The binder covers an exposed strand near the N-terminus of an ArsC/Spx/MgsR family protein from Lactococcus garvieae, along with the helices and loops beside it. Isoleucines and leucines fill the middle of this surface, and charged residues ring it.

Target sequence: MQNKTNRFIENRILIIRKMITLYYTLSSNSSKRALDWFQSRDIKVCKKRSFEVTREDLIRILLLSETGFSVFLKNRRNTGQEIKNKLDFIETLTFEEAVNYIVVHPEVMRFPITFDNKRLLVGFHIEEIRQFIPRGHRLHNNNNKK

Starting design, a 72-residue minibinder: QEEYEIIDFPFSEDNEDDLAEMLEEFARELFGPNIRIRIKRKGNYLAAWVGDDDDDDDELVLIVDLSPLLEQ

The binder's first and fourth strands pair with the target's backbone along the stretch from N11 to R17, while its second and third strands cover a patch formed by the target's I59, L62, L63 and F95. All structures and effects on binding here come from computation, not measurement. Each variant is made from the running best and compared with it.

K42D/Y45F is predicted to impair binding. On the second strand, K42 lies against the target's L62, L63 and F95 and hydrogen bonds to its backbone, whereas aspartate reaches only L63. On the third strand, phenylalanine keeps the ring contacts of Y45 but lacks the hydroxyl that bonds to target R55. Either loss could be responsible.

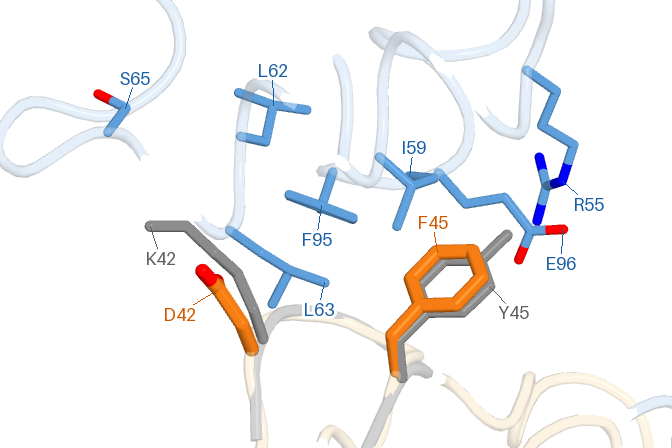
K42D/Y45F near target R55, L62, L63 and F95, with old side chains in gray, new ones in orange and target residues in blue. These views use one predicted model apiece and draw its polar contacts as dashes; a bond that most other predictions lack is treated as absent in the text.

D55S leaves predicted binding about the same. This loop position gives up its salt bridge to target K118, which suggests the pairing adds little. The starting design remains the running best.

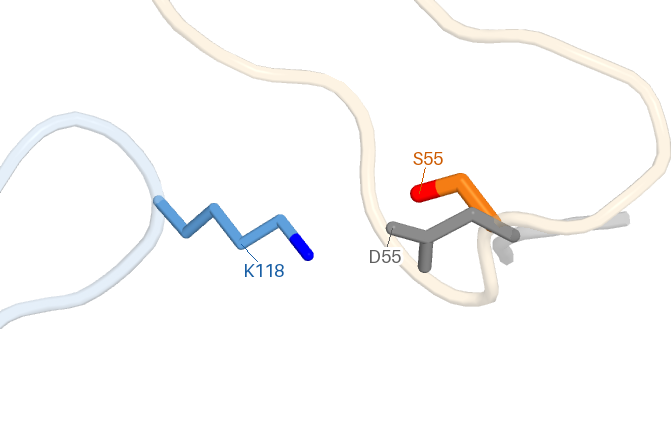
D55S beside target K118.

With E5Q, the design is predicted to bind worse. Glutamine preserves the first strand's backbone hydrogen bond to target I15 but loses the salt bridge to target R17. Since the two side chains are similar in size, the missing charge is the likely cause.

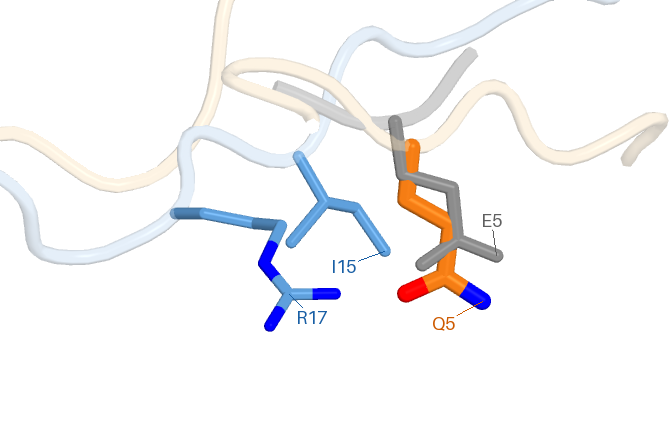
E5Q with target I15 and R17.

N44H comes out about level in the prediction and is not kept. In this binder loop, histidine touches and hydrogen bonds to target E96 much as asparagine does.

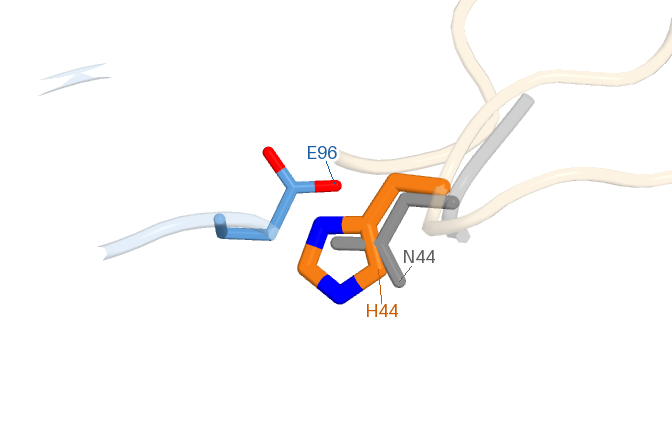
N44H next to target E96.

K42I is predicted to improve binding. Isoleucine gives up the lysine's hydrogen bonds to the target backbone at L62 and S65, yet still rests on the target's L62, L63 and F95. A fully nonpolar side chain probably suits this greasy patch because it covers it without drawing a charge out of water. This variant becomes the running best.

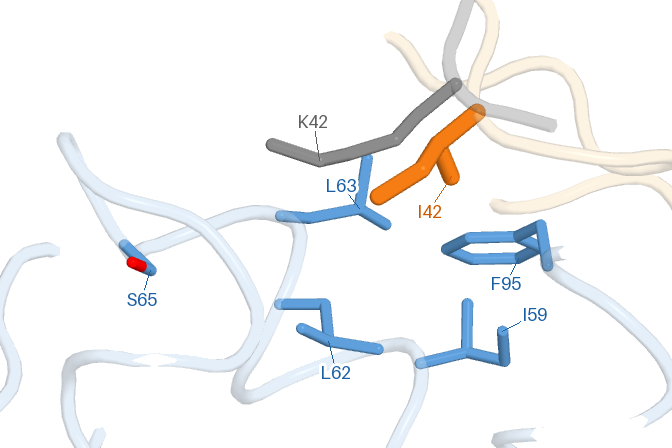
K42I among target I59, L62, L63, S65 and F95.

I7L/I42V is predicted to diminish binding sharply. At position 7, leucine holds the first strand's backbone hydrogen bond but loses the side-chain contacts with target I13 and I15. At 42, valine is a carbon shorter and no longer reaches target L62. Both changes thin the hydrophobic contact, and their shares of the damage are unclear.

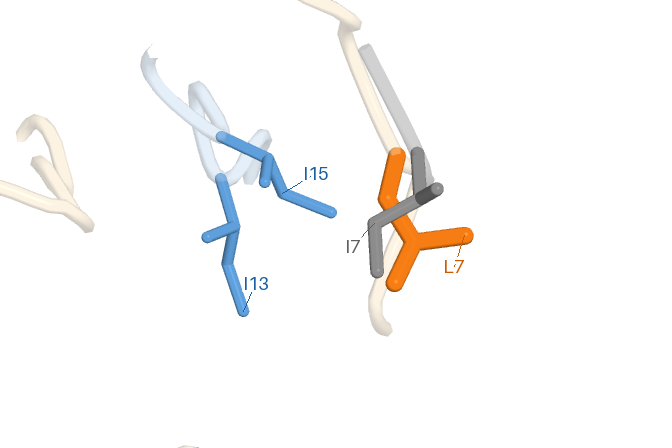
I7L with target I13 and I15.

I42D comes out behind in the prediction. Aspartate keeps contact with target L63 but lets go of the target's L62 and F95. Made alone, this change supports the idea that a short, charged side chain is a poor match for the patch.

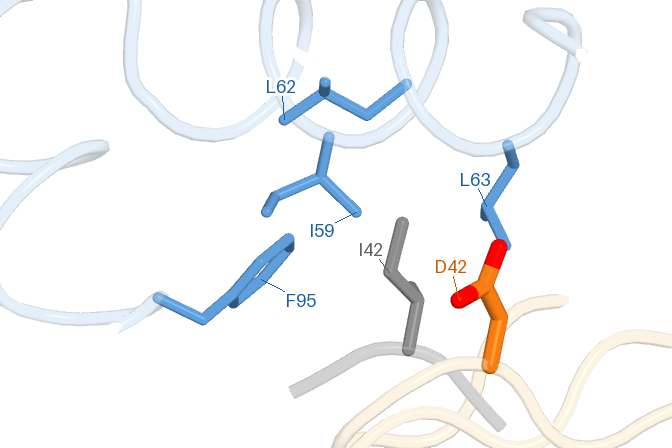
I42D facing target I59, L62, L63 and F95.

The variant E5A/D65E is predicted to bind worse. Alanine cannot form the salt bridge to target R17, and the binder shifts so that its first strand slips by two residues: position 5 now pairs with target I13 instead of I15. On the fourth strand, E65 gains a salt bridge to target R55, where D65 only grazes the target's N11 and R12. E5 may help set the strand's register, though the slip cannot be pinned on one change.

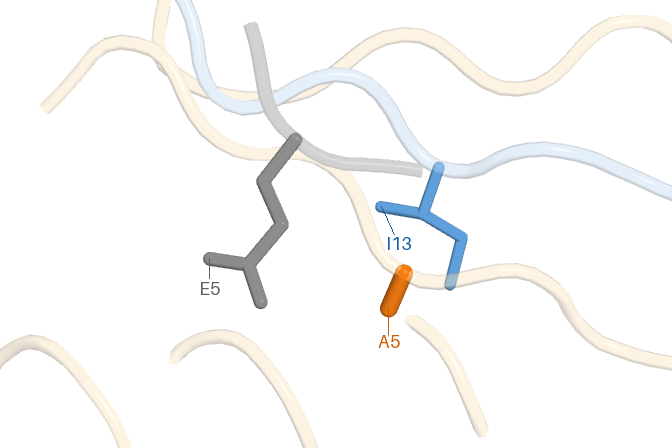
E5A near target I13, with the old binder laid onto the new pose.

S12N/V64L is predicted to boost binding. Loop position 12 has no lasting contact with the target in either form, and leucine at 64, on the fourth strand, sits against target I13 as valine does. Next door, binder D65 gains a backbone hydrogen bond to target R12, although binder D8 loses its salt bridge to that arginine. The longer strand pairing may explain the gain. Both changes join K42I in the running best.

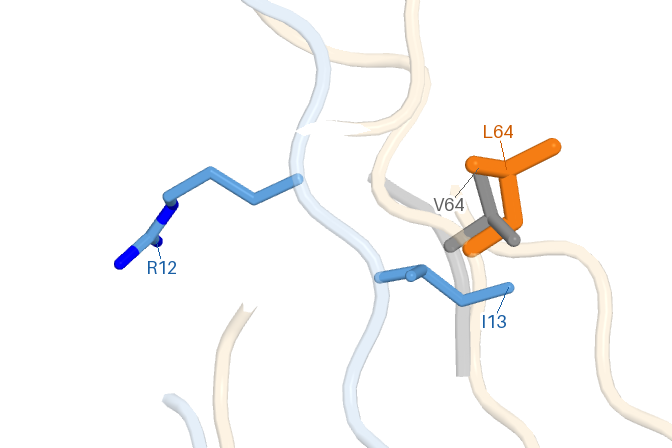
V64L beside target R12 and I13.

E59D/L60V falls far behind in the prediction. At the start of the fourth strand, aspartate trades the salt bridges to target K18 and K118 for hydrogen bonds involving backbone. Valine loses both the leucine's contact with target L63 and its backbone pairing with target N117, so this end of the strand appears less well anchored.

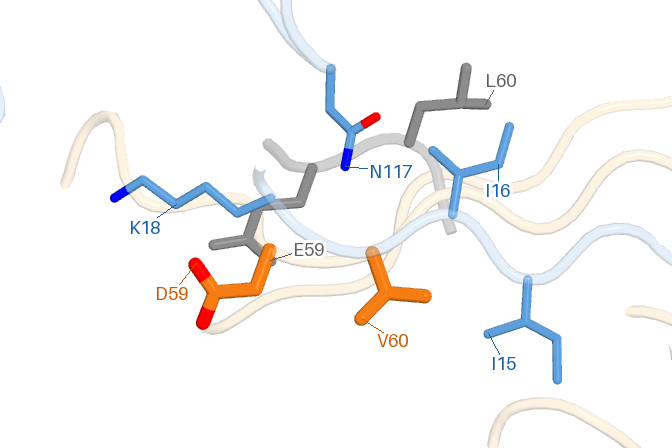
E59D/L60V near target I15, I16, K18 and N117, with the old binder laid onto the new pose.

D18E/I42V is predicted to impair binding. Position 18, in the binder's first helix, makes no steady contact with the target as either residue, while valine at 42 again falls short of target L62. That makes I42V the likelier cause, though it is not tested alone.

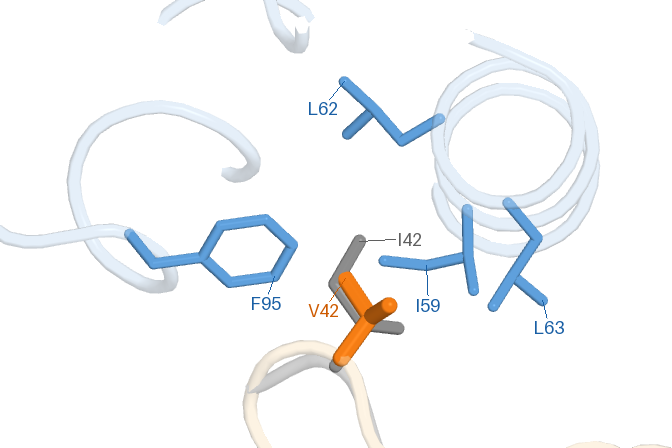
I42V with target I59, L62, L63 and F95.

F11M makes little difference to predicted binding and is set aside. Methionine leans on target N11 just as phenylalanine does, so this loop contact does not seem to need a ring.

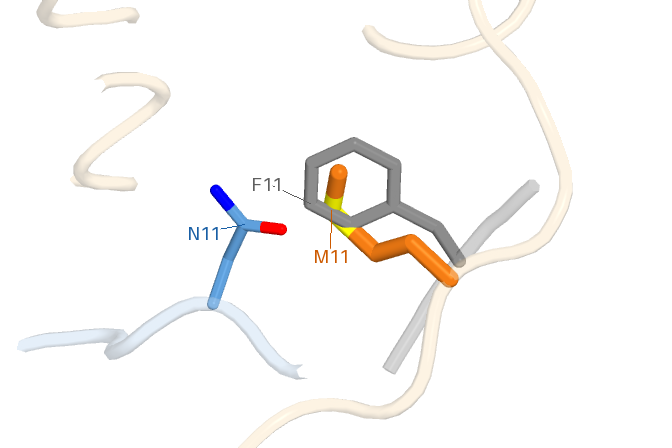
F11M against target N11.

With L60I, the design is predicted to bind far worse. Isoleucine only brushes the target's I16 and N117, losing the contact with target L63 and the backbone hydrogen bond to N117. Like valine, it branches right next to the backbone, whereas leucine branches one carbon farther out. Shape therefore seems to matter here, and L60V could well account for much of the drop seen with E59D/L60V.

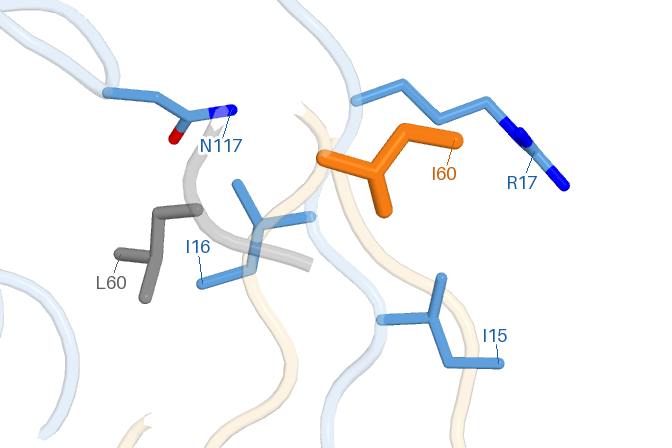
L60I near target I15, I16, R17 and N117, with the old binder laid onto the new pose.

L69V is predicted to bind about as well as the running best, which stays in place. This leucine near the binder's C-terminus only skims the target's I9 and N11, so little is lost when valine makes no lasting contact.

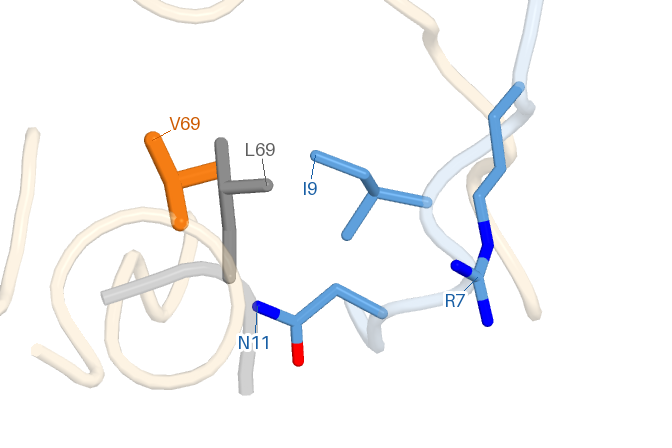
L69V with target R7, I9 and N11.

E59K leaves the prediction essentially unchanged and is not adopted. Reversing the charge removes the salt bridges to target K18 and K118, but lysine still lies along the target's N117 and K118. A long side chain may count for more here than its charge, perhaps because water weakens exposed ion pairs.

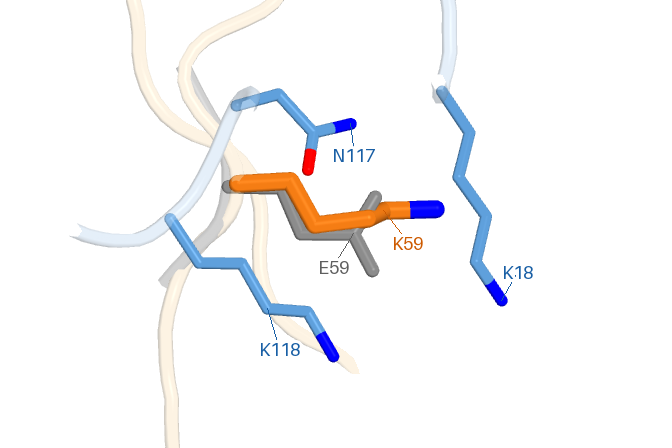
E59K beside target K18, N117 and K118.

E2H/L64V is predicted to diminish binding. Near the binder's N-terminus, histidine loses the salt bridge from E2 to target K44. Valine still touches target I13, but the backbone hydrogen bond between binder D65 and target R12 disappears. That bond arrives and leaves with leucine at 64, which suggests a link, although a second change is present each time.

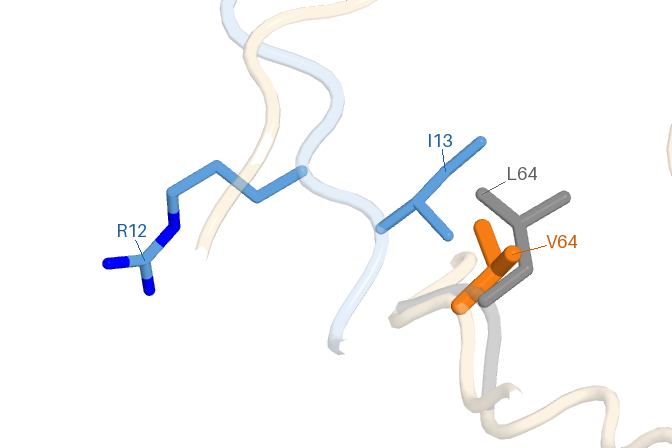
L64V next to target R12 and I13.

In the prediction, E3M/F9M comes out behind. Methionine at 9 reproduces the phenylalanine's contacts with target N11 and I13. At 3, it keeps the backbone pairing with target R17 but loses the hydrogen bond to target T21 and the salt bridge to target K48. Those polar contacts may be worth more than relief from the like charge of target D57 nearby.

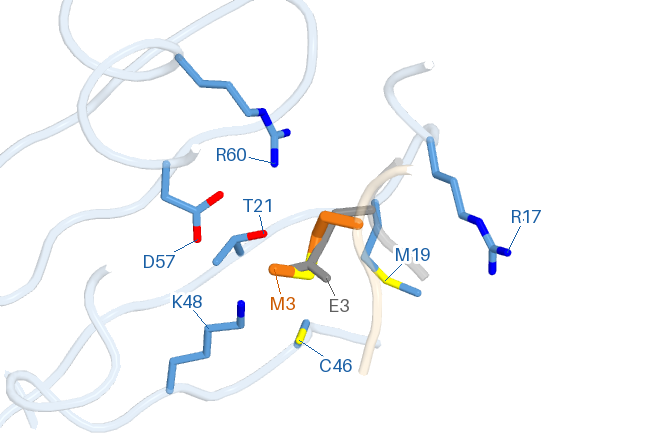
E3M among target R17, T21, C46, K48 and D57.

I7L/L62I is predicted to bind worse. Both binder positions, on the first and fourth strands, stay on target I13 but lose target I15, and binder L64 loses its contact with I13. Each change only moves a methyl group, so the fit around these target isoleucines appears sensitive to shape.

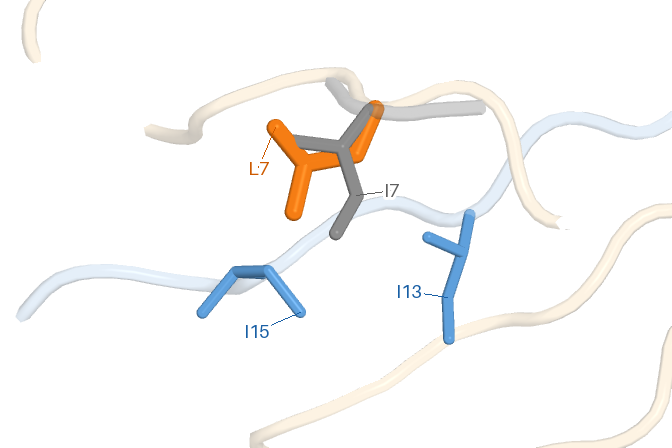
I7L alongside target I13 and I15.

The best design overall carries S12N/K42I/V64L. It is predicted to bind far better than the starting design, and its interface is modelled with confidence.

Final sequence: QEEYEIIDFPFNEDNEDDLAEMLEEFARELFGPNIRIRIKRIGNYLAAWVGDDDDDDDELVLILDLSPLLEQ

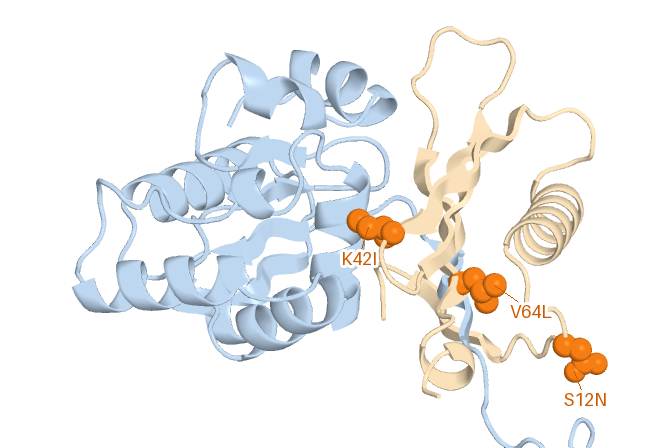
The final complex, with the target in pale blue, the binder in pale orange and the side chains that differ from the start as orange spheres.

Against this target, the predictions favor a binder that pairs a strand with each side of the exposed target strand and covers the neighboring hydrophobic patch. They favor isoleucine at binder position 42, spanning the target's L62, L63 and F95, and leucine at 60, reaching target L63 while its backbone pairs with target N117. On the evidence of paired changes, they also prefer binder I7, L62 and L64 around the target's I13 and I15.

Charge appears most useful near the binder's N-terminus, with glutamate at 5 facing target R17 and, less certainly, glutamates at 2 and 3 facing the target's K44 and K48. Binder positions 11, 44, 55 and 69 tolerate the changes tried, and 59 accepts lysine. The predictions argue against aspartate and probably valine at 42, against removing the charge at 5, and most strongly against a side chain that branches next to the backbone at 60.